A minibinder and its variants against Vagococcus protein-disulfide isomerase

The starting design is a helical minibinder of 85 residues that lies mostly across surface loops of its target, a protein-disulfide isomerase from Vagococcus.

Target sequence: MGMTDVDVTKINTETGIKIGDDNAPTKIVEFINLRCPYCRQWSDEKDDLLQELVNEGKIQRIIKLFNKEKPALTKGNVMHGFVPNDASAISAIRSIYETQDTWGDLEDHTEIANFAESTLSLTRQNSEEISQAIVKEAEEANVFFIPTVIVGNQVFDQKISNEELLKLLK

Starting binder: SNYYKKMNPDEEGLTPAEREIVELLEKLIRTNDDDEYKELAKKIKDALEKHKISPEVKRKVALIMEKAAEFYPKEYKEVIKAVNR

Co-folded model of the target and the binder:
């Protein structure tokens, strides 16, 4: 096993924000951090396609908001605490991504939390335990990079084409 | 399939310099310290400039450095220049 090989047997489909039917035939697991511009690219390019498949009952999205310790990404950890675990999660995530350049320039994590509450109208969630479980899952599965997306035995990132993604999700 | 598999060359065939680069990469993907990241990147660049490194190890360096290029653009550019020499 190489140093960056993801162990898909350690990836669960229960921890995180679930979008779509639990009985959907295909699960797509998405390790993301909301400060990462590559994760924003994933959302910008794939959200509409994925939502259509969710609406058709073909997939369930399992979004794992992955707290990172790298200084450039810790601001995203603050925002993860404001994403609701319900049907409004995707719109909250998009509002966070759309303002990424604004709150990403704030130095103080308290200011970032205030931005989430005051400007984005988001509410602090009790998500610490889930966030810690996601970090532990990532460590056990050897997930270091974001975005890391898993469908069955396939592991990829934001560079996958829509055509290739659709083939995996049928 | 796990698209990261191509980043892990066969250790039995590695020269001492190639082993050093692989070990530096392992530290680099795990560090949370910006100064340490920059130090490791410089050591990788210096090894690439000093020694003959296989195309397989060079591809691994390029792939790993690309993942953090937005956060360490100077280091990315310097290491990739050394990969391509």
């Amino acid at each position: 096993m190489g140093m960056t090989d993801v162990d898909v047997t350690k990836i669960n489909t229960e921890t995180g924000i679930k979008i779509g039917d639990d009985n959907a035939p295909t699960k797509i697991v998405e390790f993301i951090n909301l400060r990462c511009p590559y994760c924003r690219q994933w959302s910008d390019e794939k959200d509409d396609l994925l939502q259509e498949l969710v609406n058709e009952g073909k997939i369930q999205r399992i979004i794992k908001l992955f707290n990172k310790e790298k200084p450039a990404l810790t601001k995203g950890n603050v925002m993860h605490g404001f994403v609701p675990n319900d049907a409004s999660a995707i719109s909250a995530i998009r509002s966070i991504y759309e303002t990424q350049d604004t709150w990403g320039d704030l130095e103080d994590h308290t200011e970032i939390a205030n931005f989430a509450e005051s400007t984005l109208s988001l509410t602090r969630q009790n998500s610490e335990e889930i966030s810690q479980a996601i970090v532990k899952e990532a460590e056990e599965a050897n997930v270091f990079f974001i975005p890391t997306v898993i469908v069955g035995n396939q592991v990829f990132d934001q560079k996958i084409s829509n055509e290739e993604l659709l083939k995996l999700l049928k | 399939s796990n698209y990261y598999k191509k980043m892990n060359p066969d250790e039995e065939g590695l020269t001492p310099a190639e082993r050093e680069i692989v070990e530096l990469l392992e530290k680099l993907i795990r560090t949370n310290d910006d100064d340490e990241y920059k130090e490791l990147a410089k050591k990788i660049k210096d090894a690439l400039e000093k020694h003959k490194i296989s195309p397989e190890v060079k591809r691994k360096v390029a792939l790993i450095m690309e993942k953090a290029a937005e956060f360490y653009p100077k280091e990315y550019k310097e290491v990739i220049k050394a990969v391509n020499r």

The binder's first helix sits by target Thr4, Phe145, Phe156 and Asp157. Its second covers target Met3 and Phe144, the following loop meets target Glu69 and Lys70, and its fourth helix reaches target Pro37 and Tyr38. All structures and binding effects here, however plausible, are computed predictions rather than measurements. Each variant carries binder mutations made on the baseline, the best design so far.

If p.Tyr4Pro goes into the binder, is the complex more or less stable? Far less stable, by prediction. Binder Tyr4 rests against target Thr4 and Phe145, whereas the proline variant cannot be placed reliably. Proline lacks a backbone NH and probably distorts the first helix.

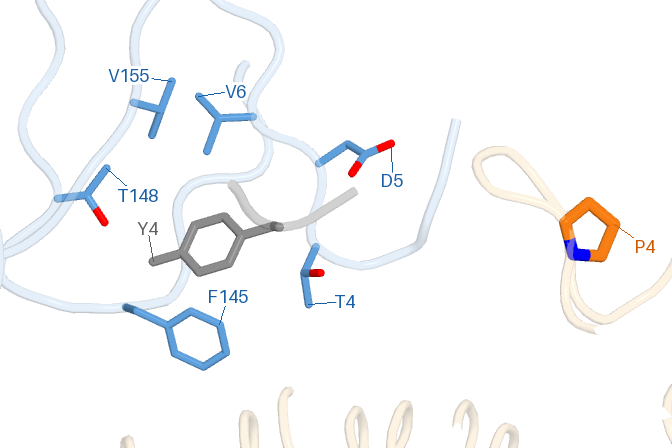
Close-up of p.Tyr4Pro on the baseline pose, with the old side chain gray, the new one orange and target residues, including Thr4 and Phe145, blue. In every panel, a dashed line is a polar contact in that particular model; some don't hold up in repeat predictions, and the text doesn't count them.

If we swap in p.Glu70Asp, does the binder hold the target any differently? Yes, its predicted hold is much weaker. Binder Glu70, in the fourth helix, lies against target Pro37 and Tyr38, with a backbone hydrogen bond to the latter. The variant has no dependable pose. Aspartate keeps the charge, so its shorter reach or poorer fit to helices may be responsible.

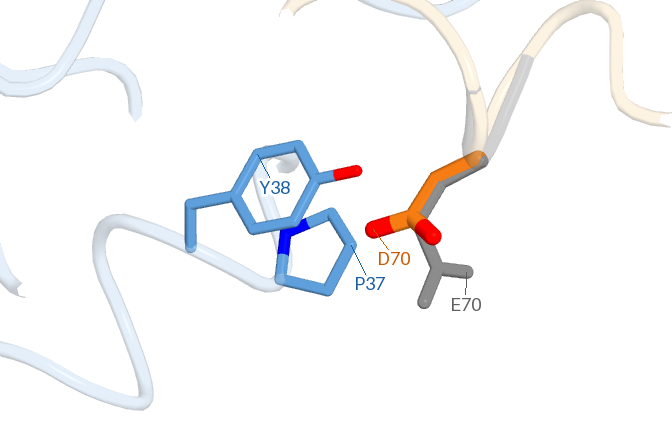
The p.Glu70Asp mutation on the baseline pose, beside target Pro37 and Tyr38.

Is binding gained or reduced with p.Tyr4Gly? Neither; predicted binding is about unchanged. Glycine gives up the tyrosine's contacts with target Thr4 and Phe145. The ring apparently adds little in this baseline, which suggests that proline's cost lies in the backbone. Tyr4 stays.

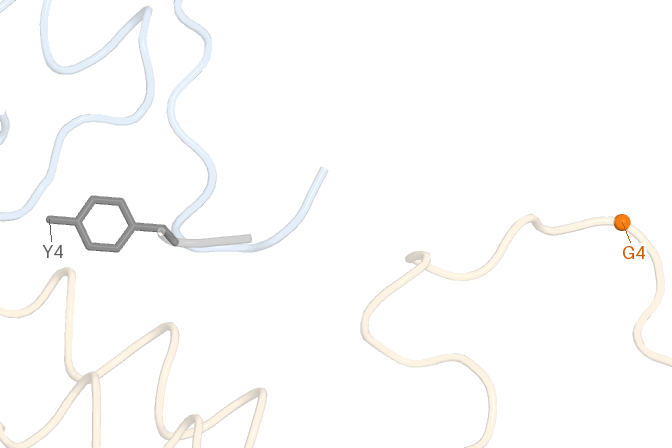
The p.Tyr4Gly mutation, with the baseline overlaid and no target residue near enough to draw.

How does p.Ser1Glu stack up against the baseline? Roughly level in modelled binding. Binder Ser1 makes a backbone hydrogen bond to target Gln154, while glutamate finds no lasting partner. Chain ends are often mobile, so that bond may be worth little. Ser1 is retained.

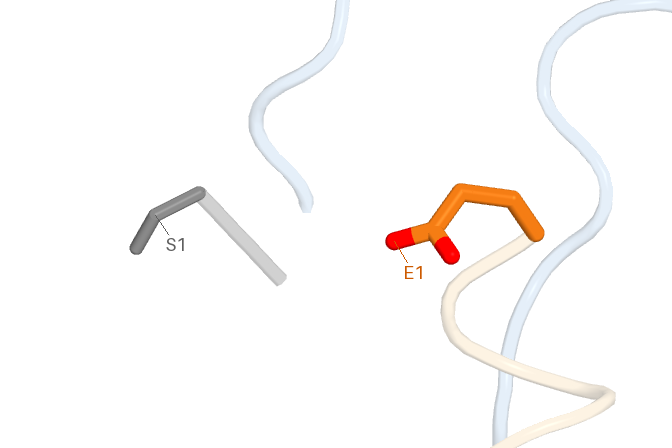
The p.Ser1Glu mutation, with the baseline overlaid and no target residue within drawing range.

Would p.Asp34Met outcompete the baseline for the target? No, it is expected to lose heavily. Binder Asp34, in the third helix, touches target Pro71; with methionine, the binder's placement becomes uncertain. Aspartate often stabilizes the start of a helix, and losing that support could unsettle the preceding loop.

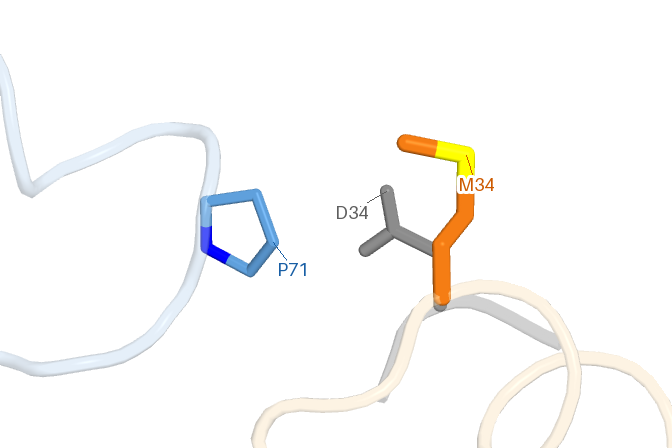
The p.Asp34Met mutation on the baseline pose, next to target Pro71.

Does p.Lys60Val make the binder bind better? Yes, predicted binding rises sharply, and this becomes the baseline. Binder Lys60, in the fourth helix, leans on target Met3, which valine only grazes. Elsewhere, binder Tyr4 gains contact with target Thr148 and Val155, hydrogen bonding to the threonine. Removing a long, charged side chain beside a nonpolar methionine may let the binder seat more closely.

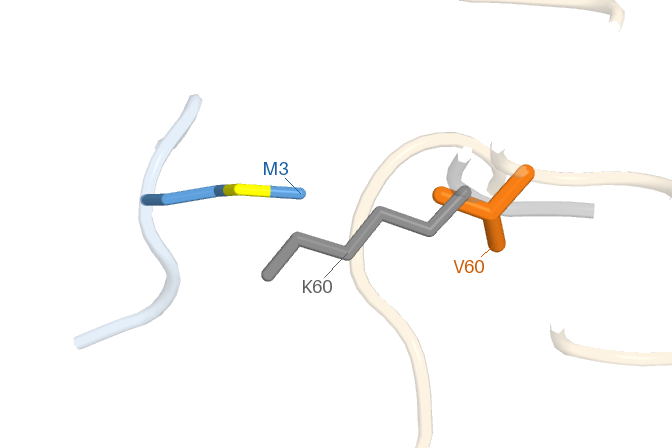
The p.Lys60Val mutation beside target Met3.

With p.Tyr4Ser and p.Asn32Asp together, is the complex more or less stable? Much less stable, as modelled. Binder Tyr4 now nestles among target Val6, Phe145, Thr148 and Val155 through Asp157, whereas serine merely brushes target Thr4 and Asp5. In the loop after the second helix, binder Asp32 trades asparagine's hydrogen bond to target Glu69 for one to the backbone of target Lys70. The lost ring, repulsion from Glu69, or both could be to blame.

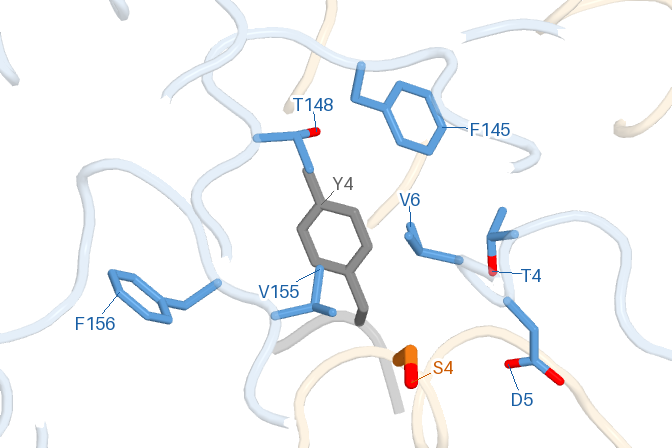
The p.Tyr4Ser mutation with nearby target residues, including Val6, Phe145, Thr148 and Val155.

Do p.Met7Phe and p.Phe71Tyr change the binder's hold? Yes, the predicted hold weakens. In the first helix, binder Phe7 meets target Thr4 and Phe145 just as methionine does. In the fourth, binder Tyr71 keeps target Pro37, Ala72 and Leu73 but loses Cys36. Its hydroxyl may suit this largely nonpolar patch poorly, though the two mutations' effects cannot be separated.

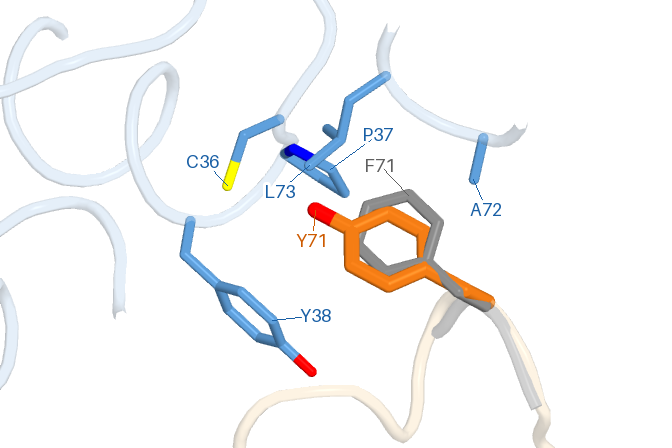
The p.Phe71Tyr mutation among target Cys36, Pro37, Tyr38, Ala72 and Leu73.

Is binding gained or reduced with p.Glu66Ser and p.Phe71Met? Greatly reduced, in the prediction. Binder Glu66, in the fourth helix, forms a salt bridge with target Lys159, and binder Phe71 covers the patch around target Pro37 and Leu73. The variant finds no convincing placement. Losing the charge pair is a plausible cause, but so is replacing the ring with a flexible chain.

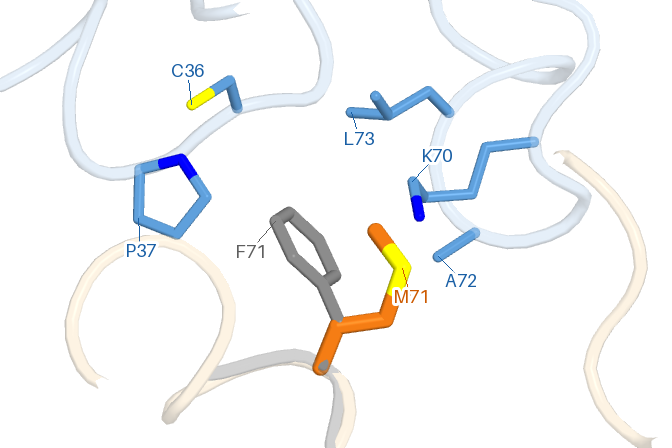
The p.Phe71Met mutation on the baseline pose, near target Cys36, Pro37, Ala72 and Leu73.

How does p.Tyr72Phe compare with the baseline? Far behind it in predicted binding. Binder Tyr72, in the loop after the fourth helix, only skims target Lys70, yet removing its hydroxyl leaves the binder's position in doubt. So faint a contact does not explain the loss.

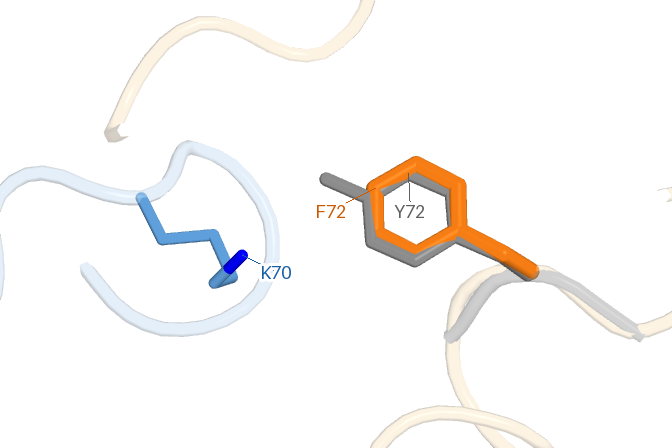
The p.Tyr72Phe mutation on the baseline pose, beside target Lys70.

Would p.Asn32Arg beat the baseline to the target? No, it is predicted to lose by a wide margin. Binder Asn32 sits against target Glu69 and hydrogen bonds to it. Arginine could in principle pair with that glutamate, but no reliable arrangement emerges, perhaps because it is too bulky here or is repelled by target Lys68 and Lys70.

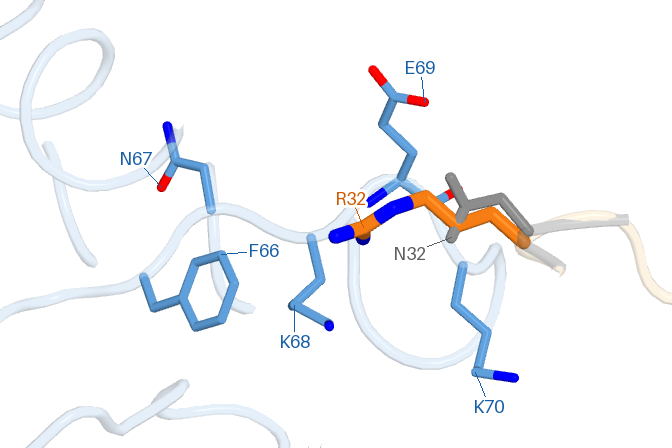
The p.Asn32Arg mutation on the baseline pose, alongside target Phe66 through Lys70.

If p.Asn32Arg goes in with p.Ala69Ser, is the complex more or less stable? The computed complex is far less stable and has no settled geometry. Binder Ala69, in the fourth helix, has only glancing contact with target Tyr38. Arginine alone already causes a large loss, so serine evidently offers no rescue, and its own effect is unknown.

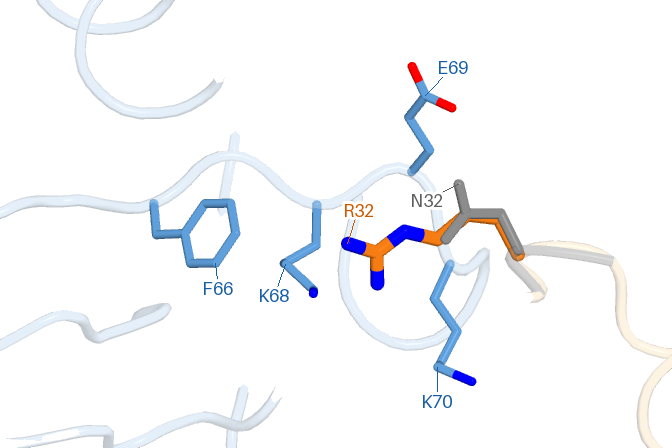
The p.Asn32Arg mutation on the baseline pose, with target Phe66, Lys68, Glu69 and Lys70.

If we swap in p.Glu70Trp, does the binder hold on any differently? Yes, it is predicted to hold better, and this becomes the baseline. Tryptophan keeps glutamate's contacts with target Pro37 and Tyr38, adds Arg35 and Ala72, and makes a backbone hydrogen bond to Tyr38. Binder Phe71 shifts from target Pro37 to Lys70, while binder Tyr3 and Tyr72 gain hydrogen bonds to target Lys159 and Lys70, respectively. This surface seems to reward broad coverage more than negative charge.

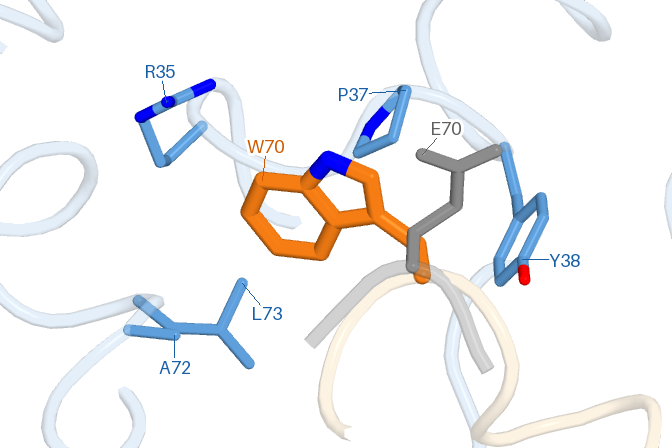
The p.Glu70Trp mutation among target Arg35, Pro37, Tyr38, Ala72 and Leu73.

Is binding gained or reduced with p.Asn8Met? Predicted binding is reduced. Binder Asn8, in the loop after the first helix, hydrogen bonds to target Met3, Thr4 and Asp5. Methionine still touches this stretch but makes only a backbone hydrogen bond to Thr4, and binder Tyr4 and Leu25 lose contacts nearby. A small polar side chain probably helps pin the target's N-terminal segment.

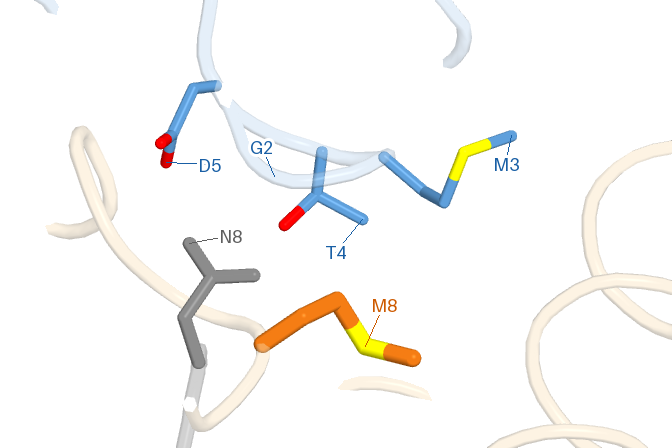
The p.Asn8Met mutation beside target Gly2, Met3, Thr4 and Asp5.

How does the variant with p.Glu26Met and p.Phe71Leu stack up? Ahead in modelled binding, so both mutations enter the baseline. Binder Met26, in the second helix, meets target Met3 as glutamate does, but offers a nonpolar surface. Binder Leu71 keeps target Lys70 and releases Ala72 and Leu73. Meanwhile, binder Trp70 reaches target Leu73 and binder Ile64 reaches target Met3. Either mutation, or both, could supply the gain.

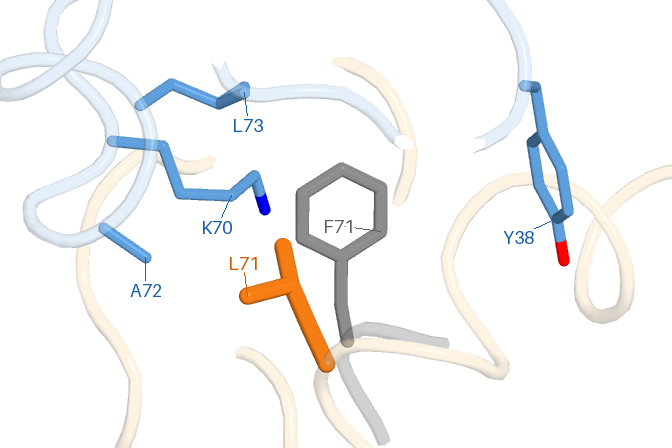
The p.Phe71Leu mutation with target Tyr38, Lys70, Ala72 and Leu73.

Would a variant carrying p.Pro9Val and p.Trp70Pro outcompete the baseline? No, it is expected to fall far short. Valine loses the binder loop's faint touch on target Met3. Binder Pro70 keeps target Pro37 and Tyr38 but gives up Arg35, Cys36 and Leu73. Lost coverage and a strained helix are likely causes, although valine may contribute.

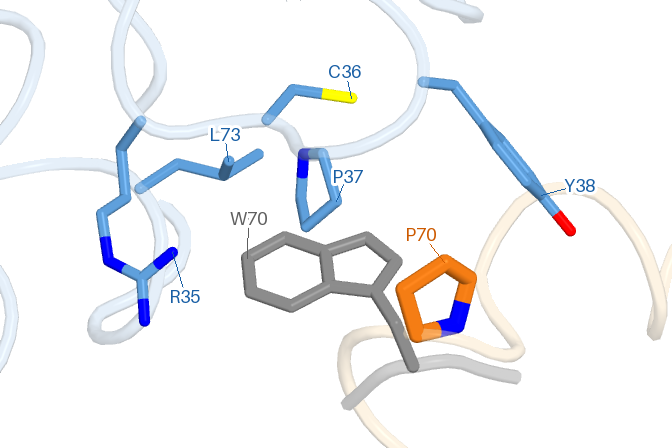
The p.Trp70Pro mutation near target Arg35 through Tyr38 and Leu73.

Do p.Tyr4Phe and p.Asn8Ser make the binder bind better? No, predicted binding stays about the same, and the baseline stands. Binder Phe4 keeps target Val155 but loses Val6, Phe145 and the hydrogen bond to Thr148. Binder Ser8 preserves the hydrogen bonds to target Met3 and Thr4, though not Asp5. A new backbone hydrogen bond between binder Tyr3 and target Val155 may offset these losses.

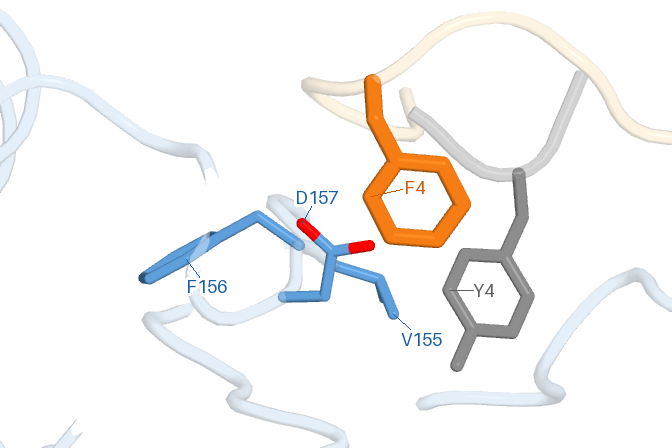
The p.Tyr4Phe mutation, with the baseline overlaid, near target Val155, Phe156 and Asp157.

If p.Leu71Tyr goes into the binder, is the complex more or less stable? Less stable, according to the prediction. Tyrosine keeps leucine's contact with target Lys70 and adds Ala72 and Leu73, but binder Trp70 loses target Leu73. The rings may compete for space, or the hydroxyl may be costly to bury. New hydrogen bonds elsewhere, including one from binder Arg30 to target Asn142, apparently do not compensate.

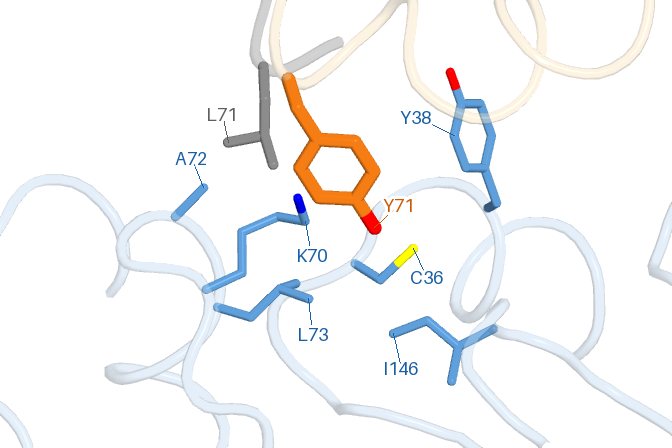
The p.Leu71Tyr mutation with nearby target residues, including Lys70, Ala72 and Leu73.

The best design overall carries p.Glu26Met, p.Lys60Val, p.Glu70Trp and p.Phe71Leu. Its predicted binding is far better than the starting design's, and its interface is modelled with confidence.

Final binder: SNYYKKMNPDEEGLTPAEREIVELLMKLIRTNDDDEYKELAKKIKDALEKHKISPEVKRVVALIMEKAAWLYPKEYKEVIKAVNR

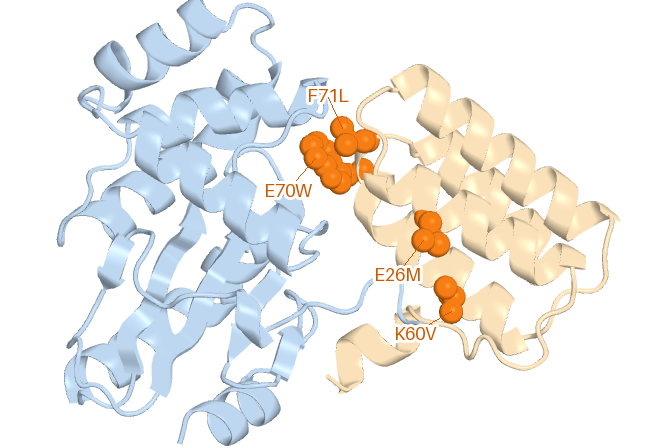
The whole final complex, with the target pale blue, the binder pale orange and side chains that differ from the start as orange spheres.

The predictions favor nonpolar surroundings for target Met3, supplied by binder Leu25, Met26 and Ile64, with valine rather than lysine at position 60. They favor a broad aromatic side chain at binder position 70 to cover target Arg35 through Tyr38, and leucine fits beside it at 71. An aromatic ring at binder position 4 and a small hydrogen-bonding residue at 8 suit the target's Val155 region and N-terminal segment. Binder Ile29 covers target Phe144 and Phe145, binder Asn32 bonds to target Glu69, and binder Glu66 and Lys67 form salt bridges with target Lys159 and Asp157, although no variant isolates those bridges.

In the binder, the predictions also favor keeping Asp34 and Tyr72, modest as their contacts look. They argue against proline in the interface helices, methionine at 8, arginine at 32, aspartate at 70 and tyrosine at 71.